# Substitutions in a minibinder against an archease domain

The target is an archease domain-containing protein from Candidatus Sungbacteria.

Target sequence: MKAKQYQEFEIVPQDEHTHLRVRGSTVQDLFRNTLAGMAAFLSPDAATSPTQGRKITQEIMVRAVDISSLLVEFISRVLAEQEARGAVFTQSAFRTFGDNFLDADITGIRVEEPAAEIRAVSYADVDIKKNPDTGMFETTLVFET

Starting binder sequence: RTLEELLAAMRERGIRVLLKKYGPEKEAEVRAIIAAADPKTPEEMRELLLEIADYLERERAAQ

A model of the two together, with the target as the first chain:
């Protein structure tokens, strides 16, 4: 039996909300997988489409009081950049990453109708924990859709 | 979600995190600082919470 397989993210639709369960072998992987999961929800084709000529990269810097708050601030900032630029970001590369600060390049594609289907990410429910059975970092984000 | 609701959510999460790290007895002081500063944007609230964290850390280190 293969006991240690993991799924980077799982999208769980609800009535007016969508839950995104995320995992990562490191905290940085958790952040990367959160962005990838959000992108898969917003535009399933973005990660698989040719990006030549539509590719966009943006640098962002985010601060917060703890690591779980940092994830919420990171995702909220990505949503804001998507709206401002008409894009869906699918990847992140961290230049600096700590418990209270990150500096990242986020990369994605411009889309013809860049409407975020996510109105906001909830601040109340994000709590990153390490699963003692798997060693994976895990959390759930709640998107208001 | 209105700006007011977002700021309140940020405030209450920030307070919860700060009290967990620095002790529940700090609640009145932290709330008073936030009320006096009266941040009007998410950026102002974030910076304020970070400043409060720095203050509490310096205070604890001086113990």
């Amino acid at each position: 039996m293969k006991a240690k397989q993991y799924q980077e993210f799982e999208i769980v639709p609800q009535d007016e909300h969508t839950h995104l369960r995320v995992r990562g072998s490191t905290v940085q992987d958790l952040f990367r997988n959160t962005l990838a999961g959000m992108a898969a929800f917003l535009s399933p084709d973005a990660a698989t489409s040719p990006t030549q000529g539509r590719k966009i990269t943006q640098e962002i810097m985010v601060r917060a009081v703890d690591i779980s708050s940092l994830l919420v601030e990171f995702i909220s900032r990505v949503l804001a950049e998507q709206e401002a630029r008409g894009a869906v970001f699918t990847q992140s590369a961290f230049r600096t990453f700590g418990d209270n600060f990150l500096d990242a390049d986020i990369t994605g594609i411009r889309v013809e109708e860049p409407a975020a289907e996510i109105r906001a990410v909830s601040y109340a429910d994000v709590d990153i924990k390490k699963n003692p059975d798997t060693g994976m970092f895990e959390t759930t984000l709640v998107f208001e859709t | 979600r209105t700006l007011e609701e977002l700021l309140a959510a940020m405030r209450e999460r920030g307070i919860r995190v700060l009290l967990k790290k620095y002790g529940p007895e700090k609640e009145a002081e932290v709330r008073a600082i936030i009320a006096a500063a009266d941040p009007k944007t998410p950026e102002e609230m974030r910076e304020l919470l970070l400043e409060i964290a720095d203050y509490l850390e310096r205070e604890r280190a001086a113990q």

Every structure and effect described here is computed, and none comes from a binding measurement.

## The contact faces of binder helices 1 and 3

What do R13Y in binder helix 1 and A53Q in helix 3 do together?

Prediction: The mutant is predicted to bind more tightly. R13 forms a salt bridge with target D66 and hydrogen bonds to S69 and the backbone of Y123 and V126. Y13 instead hydrogen bonds to D66 and lies against D66, S69 and Y123. Q53 reaches target V65, while binder L6 loses contact with Y123. Neither substitution can be credited alone. Both enter the template, the best design so far, on which each new mutant is built.

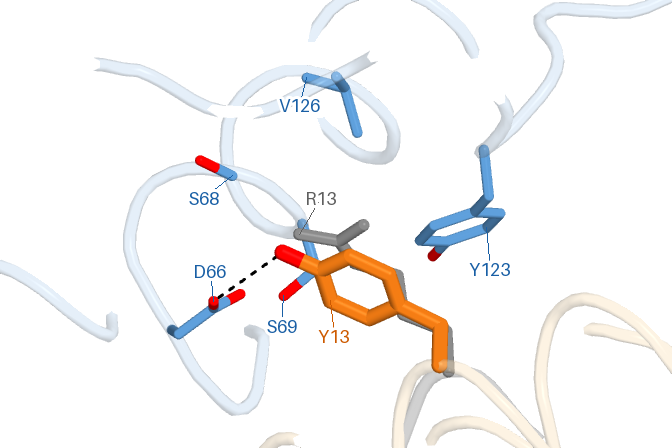
R13Y near target D66, S69 and Y123, with the old side chain gray, the new one orange and target residues blue. In every panel, a dashed line is a polar contact in that particular model; the description keeps to bonds found in a majority of the models.

What follows from L49F in helix 3?

Prediction: It is predicted to weaken binding greatly. L49 only grazes target V65, and with phenylalanine the binder cannot be placed reliably. The ring may disturb the binder's own packing. L49 stays.

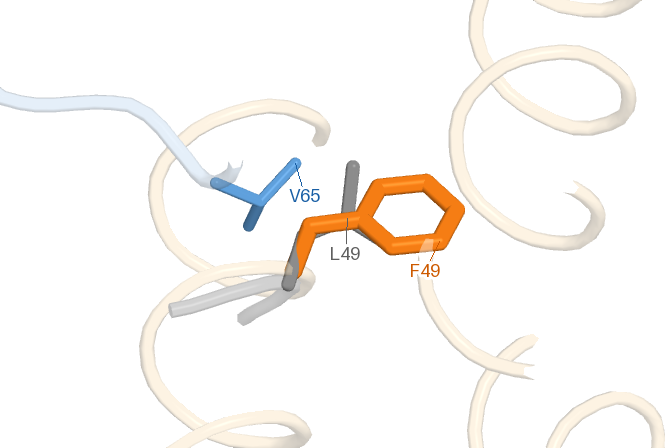
L49F beside target V65.

How does A9E in helix 1 fare?

Prediction: The calculation favors it. Alanine has no lasting contact, whereas glutamate rests against target S122 and Y123, hydrogen bonding to S122 and the Y123 backbone. Its carboxylate plausibly reaches loop donors that a methyl group cannot use. E9 joins the template.

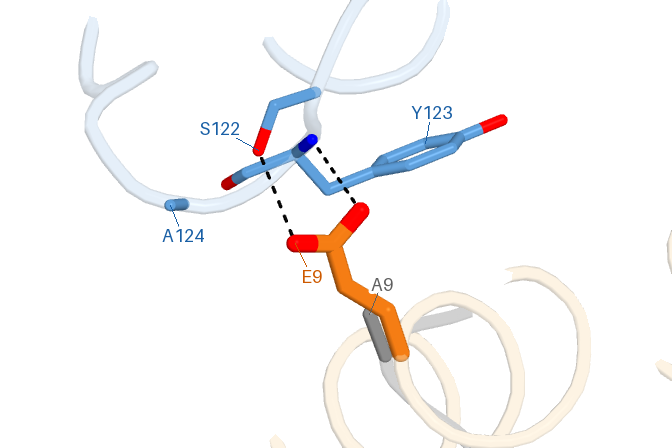
A9E beside target S122, Y123 and A124.

What is the effect of L50F in helix 3?

Prediction: It is predicted to be strongly deleterious. Leucine sits against target R63, A64 and V65, where a strand runs into a loop. Phenylalanine loses V65, and binder K21 loses its hydrogen bond to the V65 backbone. A rigid ring seems to fit less well than a branched side chain.

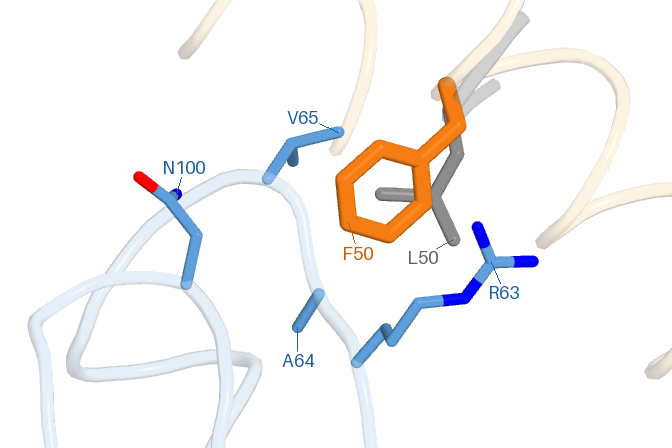
L50F with target R63, A64 and V65.

What does Y13H do in helix 1?

Prediction: This mutant is predicted to bind more weakly. Histidine hydrogen bonds to target S69 and still touches Y123, but gives up D66, perhaps because it is too short. Binder E9 also stops resting against target S122 and Y123.

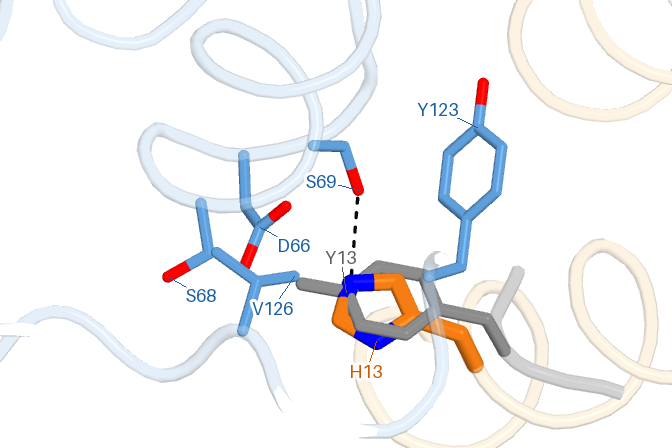
Y13H with target D66, S69 and Y123.

What happens when R1P, at the binder's N-terminus, accompanies L50F?

Prediction: The pair is strongly disfavored by the calculation. Proline touches target A120 and E144 but cannot keep arginine's salt bridge to E144, and binder E9 loses its packing. L50F is already costly alone, so proline's share is unclear. F50 retains target V65 here, suggesting that touching the same residues does not guarantee a good fit.

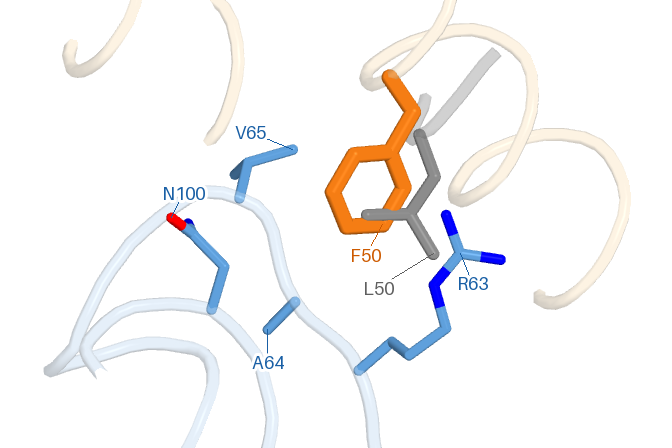
L50F in the double mutant, with target R63, A64 and V65.

How does the template respond to Y13W?

Prediction: It is predicted to bind much more weakly. Tyrosine's contacts with target D66, S69 and Y123 give way to a complex with no dependable arrangement. The indole, which lacks the hydroxyl, may be too broad for this site.

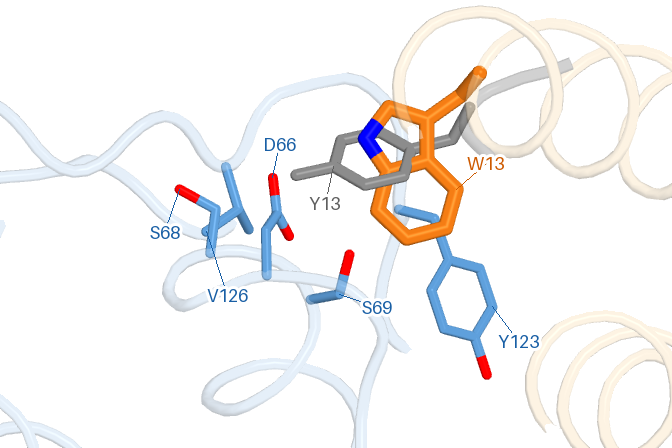
Y13W near target D66, S69 and Y123.

What about Y13R, which restores the starting residue?

Prediction: The substitution is predicted to be about neutral. Arginine recovers its salt bridge with target D66 and its hydrogen bonds to S69 and the Y123 and V126 backbone. Binder L6 regains Y123, while E9 loses its packing. The two arrangements appear comparable, which hints that A53Q matters in the first mutant. The template keeps Y13.

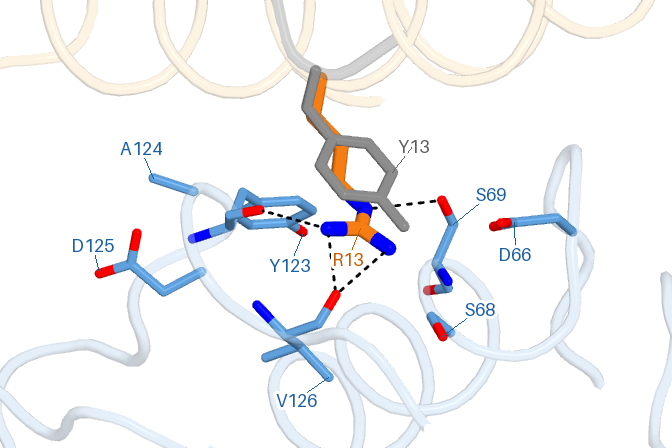
Y13R among target D66, S69, Y123 and V126.

## Binder helix 3 at target R63 to V65

What do E47Y and L50Y do in combination?

Prediction: They are predicted to weaken binding substantially. Binder E47 forms a salt bridge with target R63, whereas Y47 finds no steady partner. Y50 keeps R63 but loses A64 and V65. Lost charge pairing and a poorer fit could both contribute.

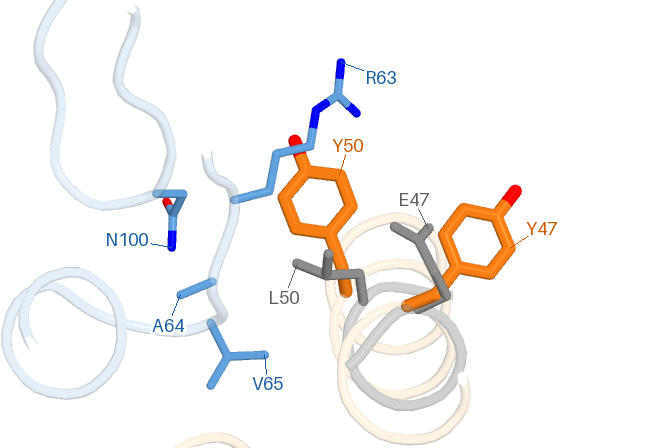
E47Y and L50Y with target R63, A64 and V65.

How does L50K compare with the template?

Prediction: It is predicted to be highly deleterious. No trustworthy binding geometry emerges. Lysine puts a positive charge where leucine meets target R63, A64 and V65, which probably suits neither the arginine nor the nonpolar pair.

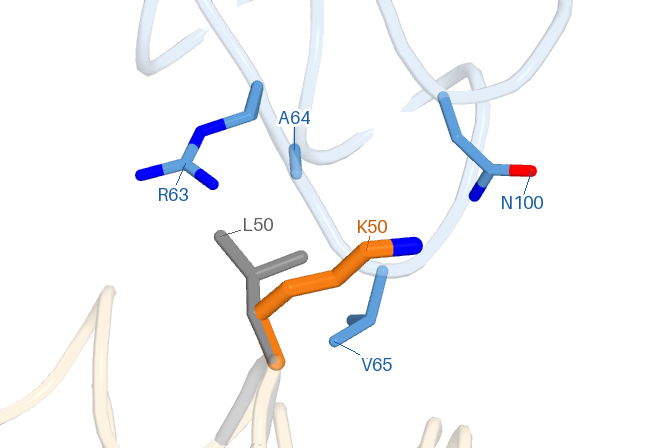
L50K laid onto the template's pose, near target R63, A64 and V65.

And what of L50A?

Prediction: The calculation strongly disfavors it, and the binder's placement is again uncertain. A methyl group presumably leaves much of target R63 to V65 uncovered. With aromatic, charged and small replacements all faring poorly, position 50 appears to need both leucine's shape and its hydrophobicity.

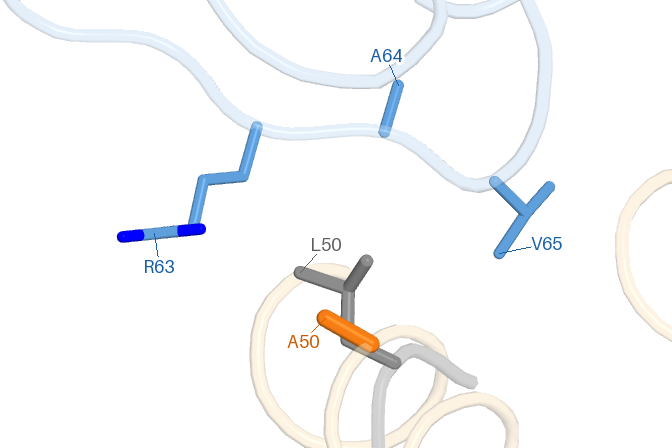
L50A facing target R63, A64 and V65.

## The binder's N-terminus and the two target loops

What comes of pairing R1N with E9L?

Prediction: The mutant is predicted to bind far more weakly, and no reliable complex is modelled. Asparagine lacks the charge for a salt bridge with target E144, and a leucine side chain cannot hydrogen bond to target S122 or Y123. The two effects cannot be separated.

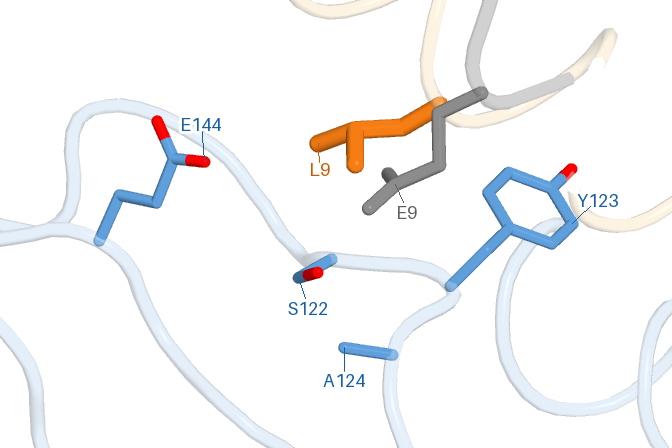
E9L near target S122, Y123 and E144.

What do E9A and Y22F, both in helix 1, do together?

Prediction: They are predicted to weaken binding. Alanine gives up all of glutamate's contacts with target S122 and Y123. Binder position 22 has no persistent target contact with either ring, so E9A is the likelier cause, though this pair does not isolate it.

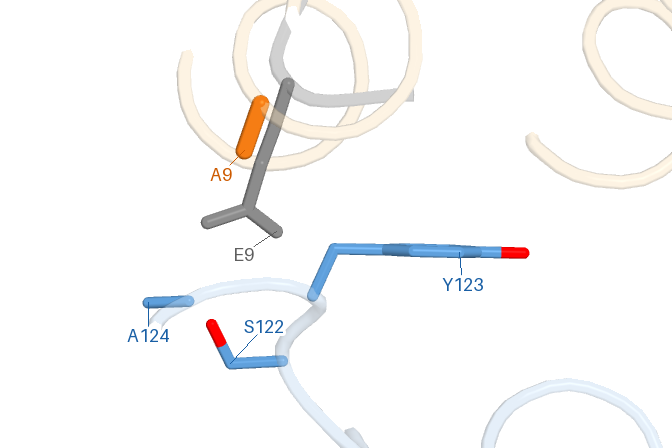
E9A in the double mutant, beside target S122, Y123 and A124.

What is the effect of Q53A in helix 3?

Prediction: It is predicted to be deleterious. Glutamine's contact with target V65 disappears, along with the hydrogen bond from binder K21 to the V65 backbone. This single reversion supports a contribution from Q53, possibly through steadying the binder against that loop.

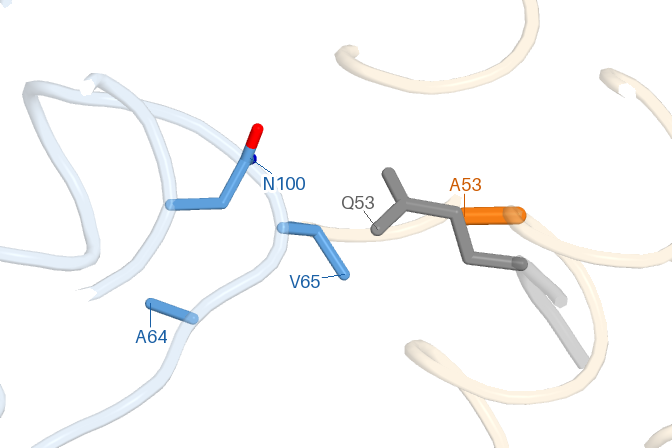
Q53A near target A64, V65 and N100.

How does L49A combine with L50F?

Prediction: The combination is heavily disfavored by the calculation. A49, like leucine, only brushes target V65, and F50 keeps R63 and A64 but loses V65. A smaller neighbor apparently does not help the ring fit, and both leucines stay.

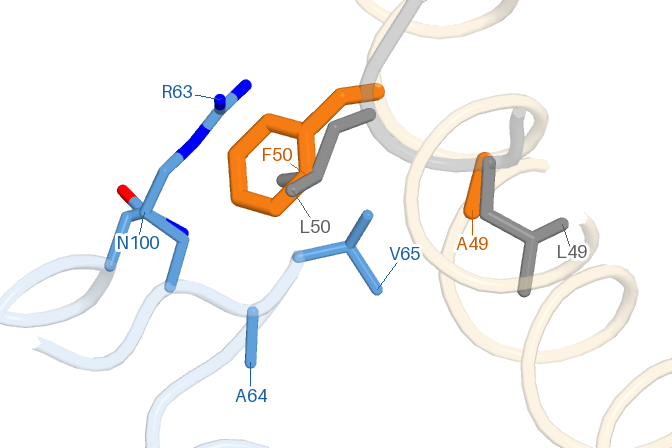
L49A and L50F with target R63, A64 and V65.

What does R1M do at the N-terminus?

Prediction: It is predicted to strengthen binding. Methionine gives up the salt bridge with target E144 but still lies against that residue and adds S122. Binder E9 loses its packing yet keeps its hydrogen bonds. An exposed salt bridge may be worth little, although these contacts do not clearly explain the gain. M1 is carried forward.

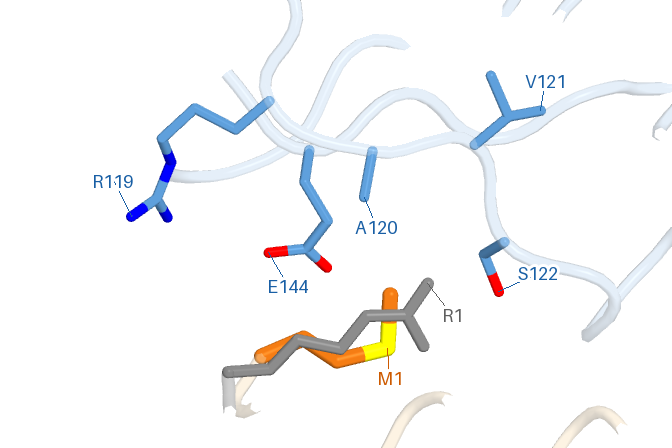
R1M near target A120, S122 and E144.

What happens with E9A alone on this template?

Prediction: The mutant is predicted to bind much more weakly. The hydrogen bonds to target S122 and the Y123 backbone vanish, and alanine offers nothing in return. These are E9's only steady contacts in this template, so they probably account for its value.

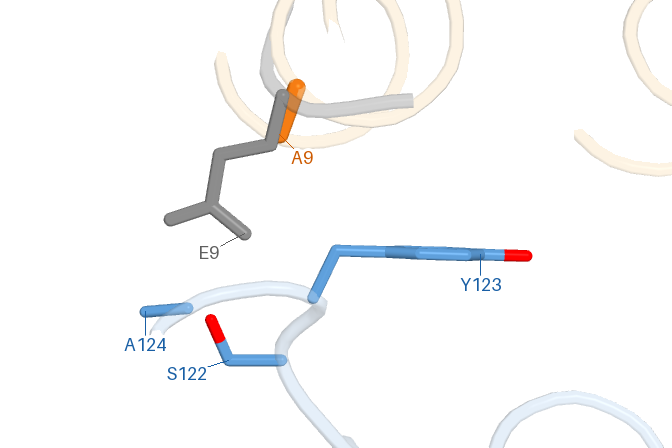
E9A with target S122, Y123 and A124.

How does Q53R in helix 3 fare?

Prediction: The calculation disfavors it. Arginine rests against target N100 instead of V65. As with alanine, leaving V65 seems to carry a cost, which the new contact does not repay. Q53 stays.

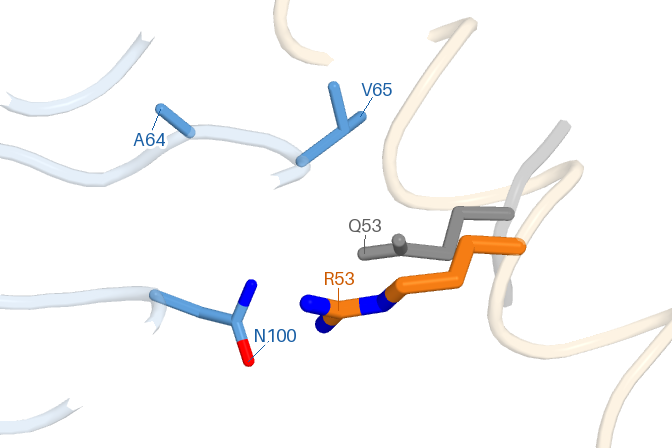
Q53R with target A64, V65 and N100.

What follows from L6Y in helix 1?

Prediction: It is predicted to be beneficial. Leucine scarcely reaches target V121, whereas tyrosine lies against V121 and Y123 and hydrogen bonds to the V121 backbone. Binder E9 regains packing against Y123, while M1 loses S122. The ring probably spans a gap and brings its hydroxyl to the target strand. Y6 joins the template.

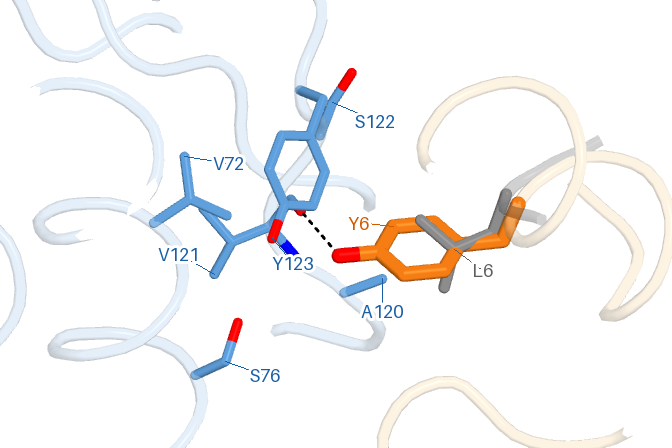
L6Y near target V121, S122 and Y123.

## The interface as a whole

The best design carries R1M, L6Y, A9E, R13Y and A53Q. It is predicted to bind far more tightly than the starting binder, with a confidently modelled interface.

Final binder sequence: MTLEEYLAEMREYGIRVLLKKYGPEKEAEVRAIIAAADPKTPEEMRELLLEIQDYLERERAAQ

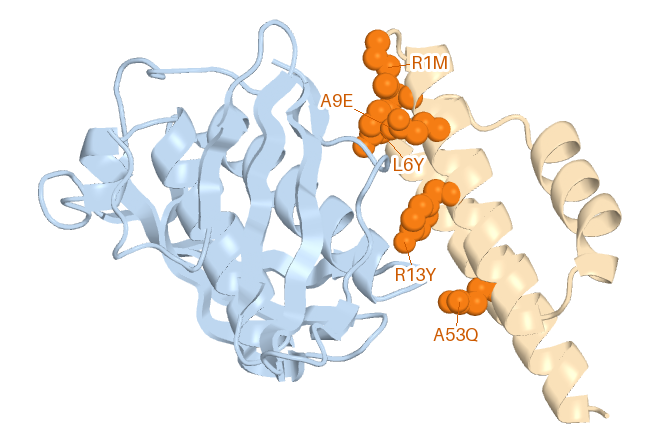
The final complex, with the target pale blue, the binder pale orange and side chains that differ from the start as orange spheres.

On helix 1, the predictions favor side chains that combine packing with hydrogen bonds: tyrosine at position 6 for target V121 and Y123, and glutamate at 9 for S122 and the Y123 backbone. Position 13 does comparably well with tyrosine or arginine, both of which engage target D66. At the N-terminus, methionine is preferred to arginine. On helix 3, the predictions favor leucine at 50 against target R63 to V65, and glutamine at 53 against V65. Binder M10 meets target Y123, V17 meets target V65 and D66, and R46 forms a salt bridge with target E73, but no mutant tests these three positions.

The predictions argue against alanine at binder position 9, histidine or tryptophan at 13, phenylalanine at 49, and alanine or arginine at 53. Most consistently, they favor keeping L50, since every replacement tried there comes with much weaker predicted binding.